User: A phenylalanine sits in a loop of this insect acylphosphatase, with an arginine and a lysine just beyond it. I have a 79-residue minibinder for that site.

The target sequence is: MSTKQIFSLDFEVFGKVQGVFFRKHTEKQAKLLGLRGWCMNTSQGTVRGQMEGALDKVNEMKFWLQSKGSPKSRIDKAVFSEMKEIPDYSFNAFTIKH

The starting binder is: QPILTLKEAEKVSNGYGNLAEDGKADEETFNRYKKTVKNNFTFEAAKKILKDFEEMGEPELKDTIKFLRKEVAKLEAAQ

Computed backbone of the complex, before any changes:
């Protein structure tokens, strides 16, 4: 029997990503893709977080974090951990941490 | 308070944008931002910030955009 695989990775996005509604758009995009996890602003001026979901949706979100972002953001780079398969979701939704 | 450079006005506006995104731009915070714009932004900075906020298009910025439109129009008429 096949089972639905869940993948997890951490991310951090560098650039003009605070004060431009980047976290709001990250949450919106993650919800559209059915991803769970969280994101937050850091004291270093970045946005970091974690996402969990289907492989193809995680890959779509990686592309969005690298290339799209919010309307007035400037993405200088996005850094990701190694992707790990996990047995169960760790989160119930995608949320913004403050 | 001295007149702000464009970079300084952008930094102030970026900080306000963070508060607006977090749902923390209460009446006092908004009034303080408006006062800073009125007293310390150049015409060119006010125009640039207005364009940036309009391009963001966020409902949390609706009243701020309305204020900036009035301020820019006032400053333009005074040129």
């Amino acid at each position: 029997m096949s089972t639905k695989q869940i993948f997890s990775l951490d991310f951090e996005v560098f650039g003009k990503v605070q004060g431009v509604f980047f976290r709001k758009h990250t949450e919106k995009q993650a919800k559209l893709l059915g991803l769970r996890g969280w994101c937050m602003n850091t004291s270093q001026g970045t946005v970091r977080g974690q996402m969990e979901g289907a492989l193809d949706k995680v890959n779509e979100m990686k592309f969005w974090l690298q290339s799209k972002g919010s309307p007035k953001s400037r993405i200088d780079k996005a850094v990701f951990s190694e992707m790990k398969e996990i047995p169960d979701y760790s989160f119930n939704a995608f949320t913004i941490k403050h | 308070q001295p007149i702000l450079t464009l970079k300084e006005a952008e930094k102030v506006s970026n900080g306000y944008g963070n508060l607006a995104e977090d749902g923390k731009a209460d009446e006092e915070t908004f009034n303080r931002y408006k006062k800073t714009v009125k007293n310390n932004f150049t015409f060119e900075a006010a125009k640039k910030i207005l364009k940036d906020f309009e391009e963001m298009g966020e409902p949390e910025l609706k009243d701020t955009i309305k204020f900036l439109r009035k301020e820019v129009a006032k400053l333009e008429a005074a040129q």

How do they meet?

Reply: Every structure and binding outcome here comes from computation, not experiment. The target's Phe21 lies against the binder's Glu21, Glu58, Glu60 and Leu61, while acidic binder residues pair with the target's Arg23, Lys24 and Lys72. Substitutions are always in the binder, and each variant is compared with its parent, the best design so far.

User: Is Ala20Leu/Glu58Tyr harmful or helpful?

Reply: Very harmful, the prediction suggests, with no reliable binding mode left. Ala20 only grazes the target's Phe21, but Glu58, in a binder loop, forms a salt bridge with target Lys24 and a hydrogen bond with His25. Tyrosine lacks that charge, though either substitution could be responsible.

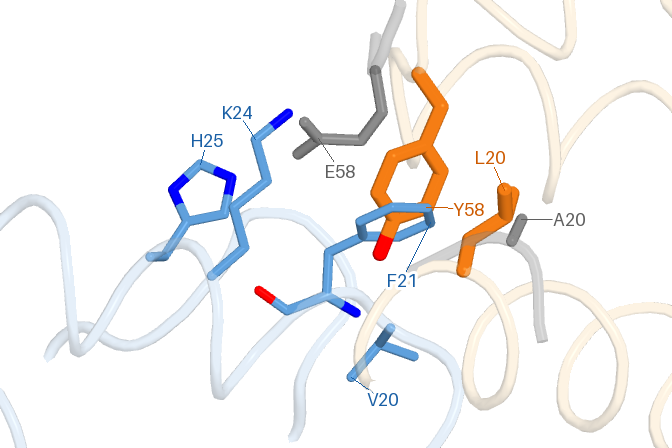
Ala20Leu/Glu58Tyr laid onto the parent's pose, with old side chains gray, new ones orange, and target Val20, Phe21, Lys24 and His25 blue. Dashes in these pictures mark polar contacts in a single prediction; some don't hold up in repeat predictions, and the text doesn't count them.

User: Does Glu55Gln/Met56Tyr make the binder less effective?

Reply: Yes, far less in the prediction, which cannot place it with confidence. In the parent's third helix, Glu55 pairs with target Lys72, and Met56 rests against target Val20 and Lys72. Lost charge, a bulky ring or both may be the cause.

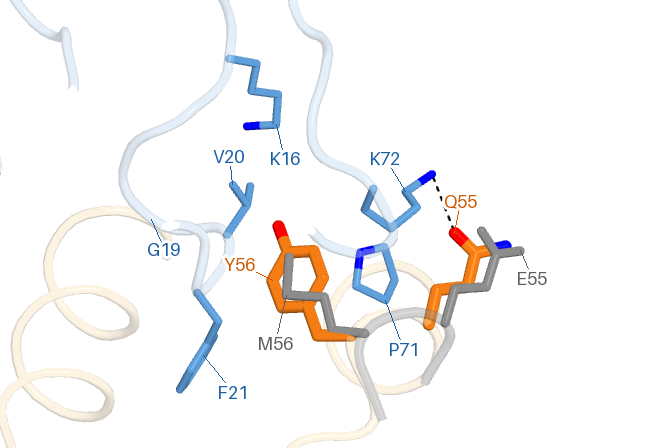
Glu55Gln/Met56Tyr near target Val20, Phe21, Pro71 and Lys72.

User: What consequence does Glu58Arg have for binding?

Reply: Predicted binding becomes much weaker, and no dependable pose emerges. A positive side chain replaces the partner of target Lys24, presumably turning attraction into repulsion.

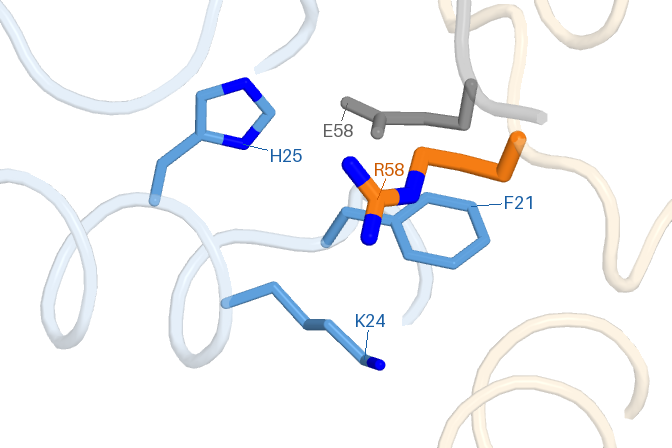
Glu58Arg with target Phe21, Lys24 and His25.

User: Suppose someone swapped in Ala20Tyr. Would that be an upgrade?

Reply: No, a large predicted downgrade. Like alanine, this first-helix tyrosine only brushes target Phe21. The binder's Met56 gains contact with that ring while Glu60 loses it, and the binder's Glu21 adds a hydrogen bond to the backbone of target Phe22. These shifts don't explain so large a drop.

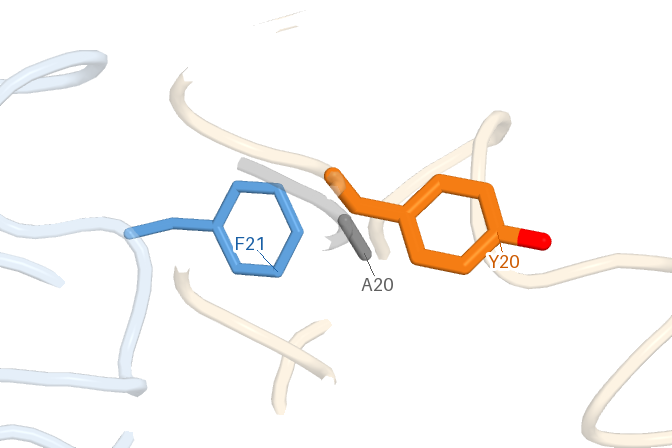
Ala20Tyr beside target Phe21.

User: Is the Glu21Lys/Asp22Tyr/Glu55Gln variant a poorer binder than the parent?

Reply: Yes, it is predicted to be far poorer, with no trustworthy pose. The binder's Glu21 hydrogen-bonds to the backbone of target Phe21, Arg23 and Lys24, and both it and Asp22 form salt bridges with target Arg23. Glu55 pairs with target Lys72. Stripping these acids probably spoils the charge match, but their individual shares are unknown.

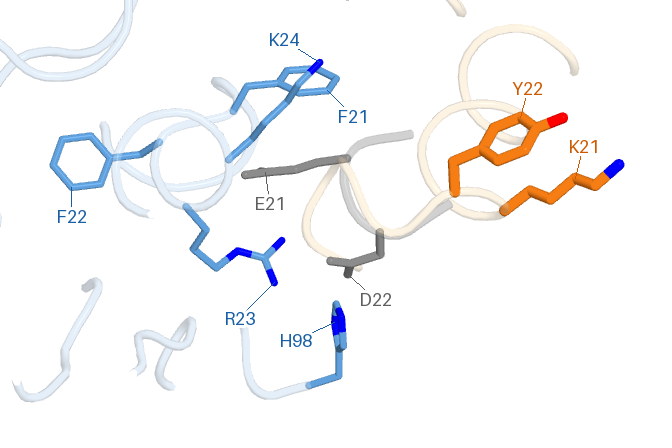
Glu21Lys/Asp22Tyr laid onto the parent's pose, near target Phe21, Arg23, Lys24 and His98.

User: Does Gly17Ile help or harm?

Reply: It harms, according to the prediction. Isoleucine in the first helix settles against target Gly19 and Phe21, which glycine hardly reaches, and Met56 also meets that ring. However, the binder's Asn18 stops resting against target Gln18. The added contact may displace a neighbor, though that is uncertain.

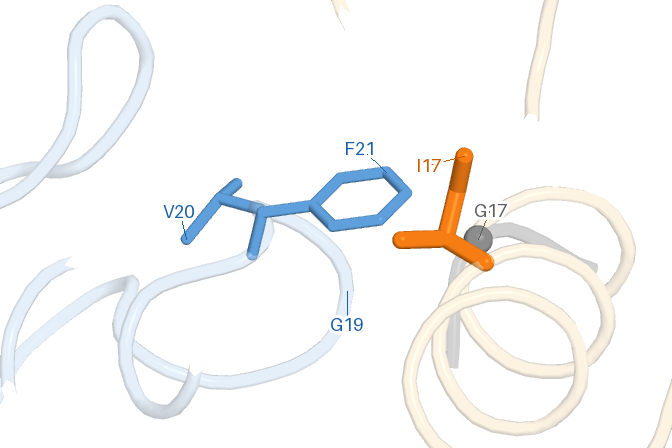
Gly17Ile with target Gly19, Val20 and Phe21.

User: Does Ala20Val/Glu60Asp render the binder less effective?

Reply: Yes, much less by prediction, and its placement becomes uncertain. Glu60, in the fourth helix, touches target Phe21 and pairs with Lys24. Aspartate keeps the charge with less reach, while valine, replacing an alanine at the edge of the interface, suits helices poorly. Either could matter.

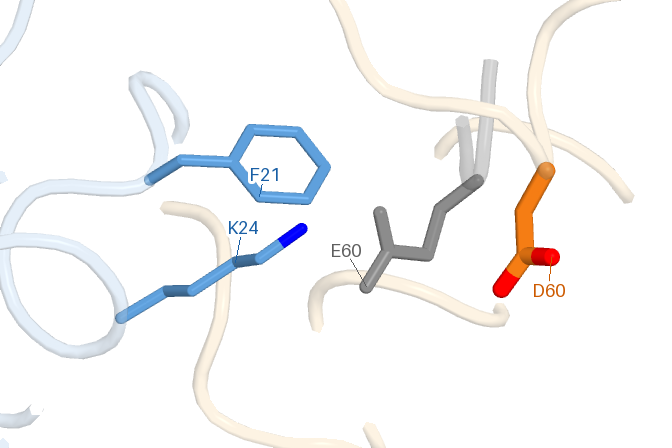
Glu60Asp laid onto the parent's pose, near target Phe21 and Lys24.

User: What does Leu61Ala do to binding?

Reply: Modelled binding becomes much weaker. Leu61, in the fourth helix, lies against target Phe21, whereas alanine makes no lasting contact. Met56 picks up contact with the ring, but apparently cannot replace leucine's hydrophobic cover.

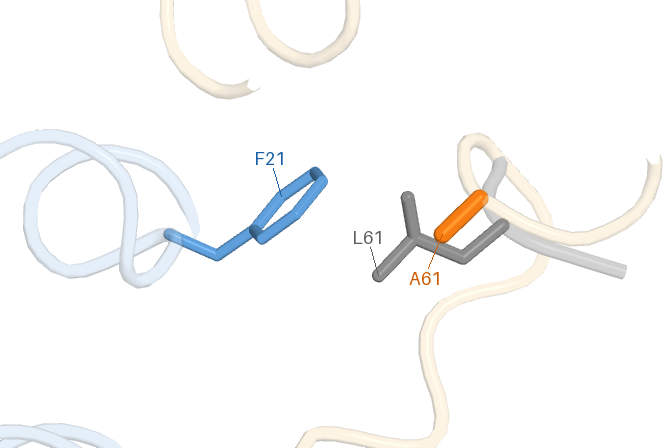
Leu61Ala beside target Phe21.

User: Would swapping in Glu58Gln be an upgrade?

Reply: No, a steep predicted downgrade. Glutamine still touches target Phe21 and hydrogen-bonds to Lys24, but the salt bridge and the bond to target His25 are gone. Since the two side chains are nearly the same size, the missing charge is the likely cause.

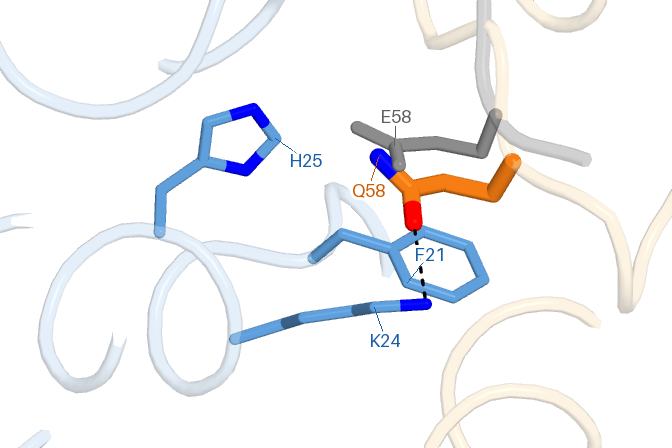
Glu58Gln with target Phe21, Lys24 and His25.

User: Is Met56His/Glu58Arg/Glu60Lys a poorer binder than the parent?

Reply: Yes, far poorer in the prediction, without a credible pose. Both acids that pair with target Lys24 turn positive, and a polar ring replaces the methionine beside target Val20. Glu58Arg is very damaging alone, so this says little about the others.

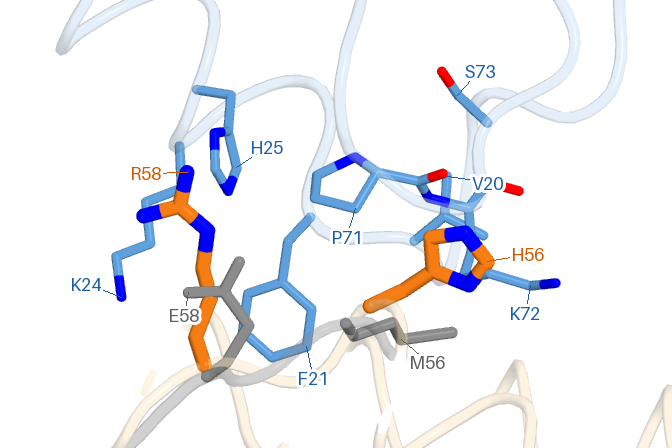
Met56His/Glu58Arg laid onto the parent's pose, near target Val20, Phe21, Lys24, His25 and Lys72.

User: Is Gly17Val/Asn18Asp harmful or helpful?

Reply: Helpful, the prediction indicates, so this becomes the parent. Val17 nestles against target Gly19 and Phe21. Asp18 keeps asparagine's hydrogen bonds to target Asn41 and the Gly19 backbone, and adds a salt bridge with Arg23. The binder's Met56 also gains contact with target Phe21, and Glu58 with Lys24. Isoleucine reaches the same residues as valine yet fares worse than glycine, so the new charge is a plausible contributor, but neither substitution is tested alone.

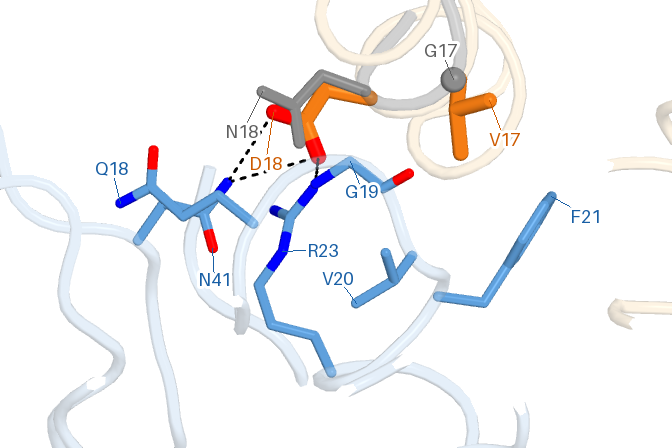
Gly17Val/Asn18Asp with target Gln18, Gly19, Phe21, Arg23 and Asn41.

User: Does Ala20Phe make the binder less effective?

Reply: No, it is predicted to be more effective, and is carried forward. Alanine has no stable contact in this parent, whereas phenylalanine meets target Phe21. That aromatic contact seems to outweigh Asp22 losing its hydrogen bond to target His98 and Glu60 losing touch with Phe21. Tyrosine's poor showing might reflect its hydroxyl or the earlier parent, which lacks Val17 and Asp18.

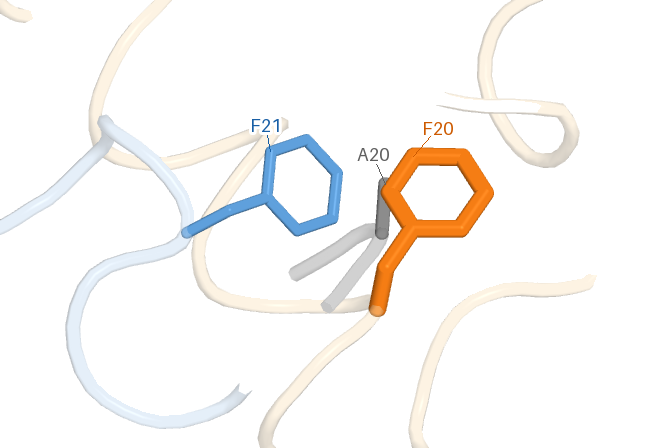
Ala20Phe beside target Phe21.

User: What consequence does Asn14His/Phe20Met/Glu60Ser have?

Reply: Computed binding becomes weaker. In the first helix, His14 touches target Gly19 as asparagine does, and Met20 still meets target Phe21. Ser60 gives up the salt bridge with target Lys24, although Asp22 regains its bond to His98. The lost charge and lost aromatic ring are both candidate causes.

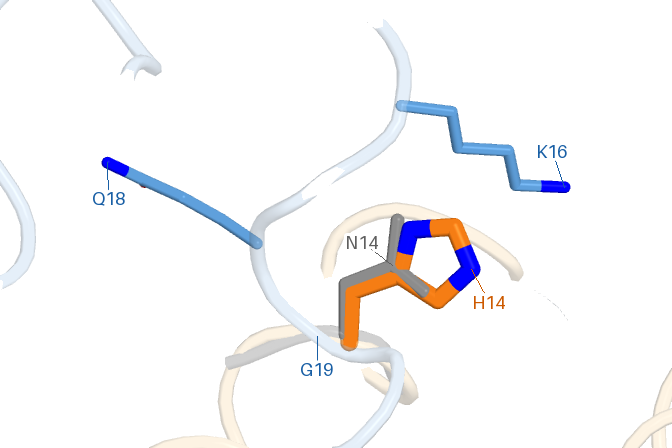
Asn14His with target Lys16, Gln18 and Gly19.

User: Suppose someone swapped in Thr5Ser/Asn14Asp/Lys35Ser. Is that an upgrade?

Reply: Yes, a predicted upgrade, and the new parent. Asp14 stays against target Gly19 and adds a salt bridge with Lys16, on a target strand, while Glu60 returns to target Phe21. Binder positions 5 and 35 make no sustained target contact before or after. The new bridge is the most direct explanation, but the serines could contribute, for instance by removing Lys35's positive charge.

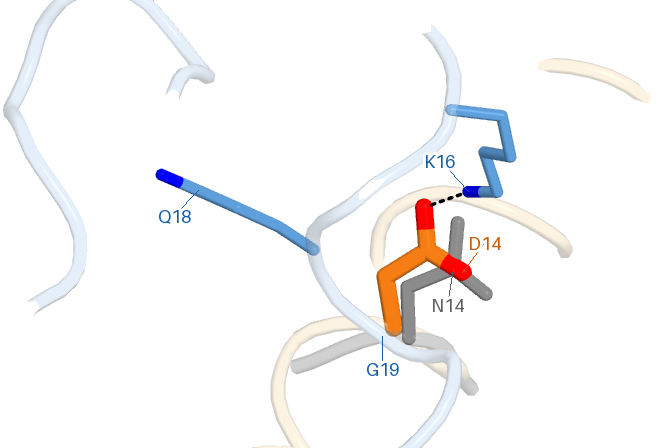
Asn14Asp with target Lys16, Gln18 and Gly19.

User: Is the Glu58Asp variant a poorer binder than the parent?

Reply: No, it is predicted to be about equivalent, and the parent stays. Aspartate keeps the salt bridge with target Lys24 and the contact with Phe21, but loses the hydrogen bond to His25, and Glu60 slips off the ring. Set beside glutamine and arginine, this suggests that negative charge matters more here than length or the histidine bond.

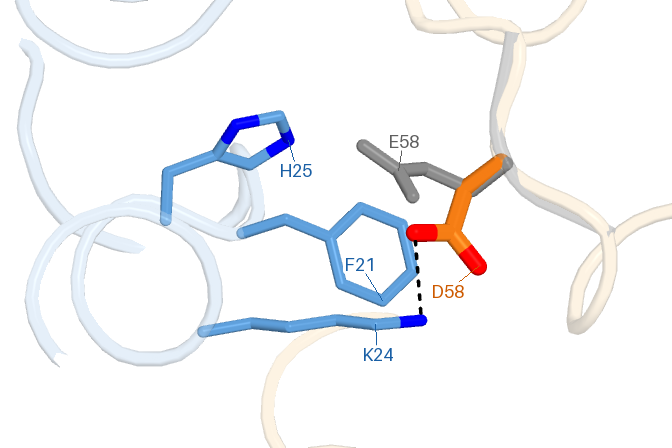
Glu58Asp with target Phe21, Lys24 and His25.

User: Is Gly23Ala/Glu55Arg/Glu60Phe harmful or helpful?

Reply: Severely harmful, by prediction, with no convincing pose. Gly23, in a binder loop, only skims target His98. Arg55 puts a positive charge where glutamate pairs with target Lys72, and Phe60 removes a partner of target Lys24. Charge mismatch is a reasonable inference, though no single substitution can be blamed.

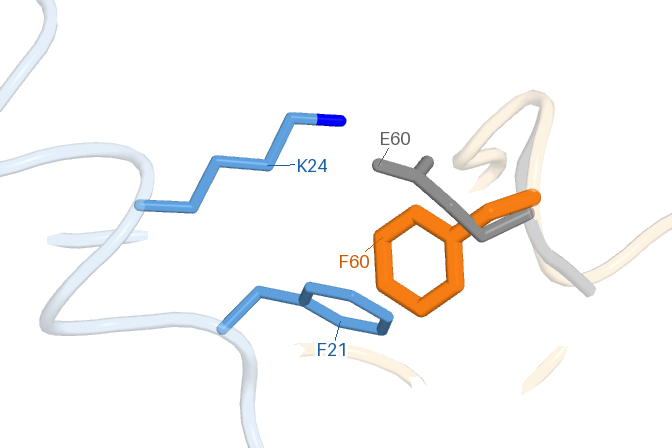
Glu60Phe laid onto the parent's pose, near target Phe21 and Lys24.

User: Which design comes out best overall?

Reply: The one carrying Thr5Ser/Asn14Asp/Gly17Val/Asn18Asp/Ala20Phe/Lys35Ser. It is predicted to bind far better than the starting design, with a confidently modelled interface.

Its sequence is: QPILSLKEAEKVSDGYVDLFEDGKADEETFNRYKSTVKNNFTFEAAKKILKDFEEMGEPELKDTIKFLRKEVAKLEAAQ

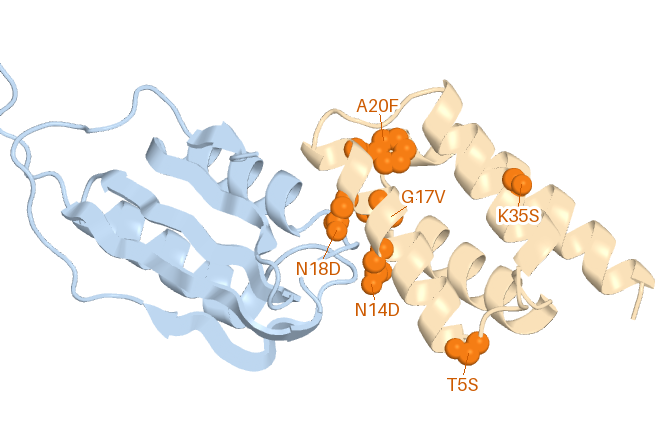
The whole final complex, with the target pale blue, the binder pale orange and side chains that differ from the start as orange spheres.

User: What does this target want from a binder?

Reply: The predictions favor hydrophobic cover for the target's Phe21, surrounded by acids. The binder's Val17, Phe20, Met56 and Leu61 supply that cover, with single substitutions supporting Phe20 and Leu61. Extra bulk is not enough, since isoleucine at 17 and tyrosine at 20 both fare worse in the starting binder.

Among the acids, the clearest preference is at binder position 58, where glutamate or aspartate pairs with target Lys24, joined by Glu60. The binder's Asp14 meets target Lys16; its Asp18, Glu21 and Asp22 meet Arg23; and its Asp52 and Glu55 meet Lys72. The binder's Asp18 and Glu21 also hydrogen-bond to the target backbone. Support for these other acids comes from contacts and combined substitutions, so it is less direct.

The predictions argue against shrinking Leu61, and against neutralizing or reversing the acids that face the target's lysines and arginine.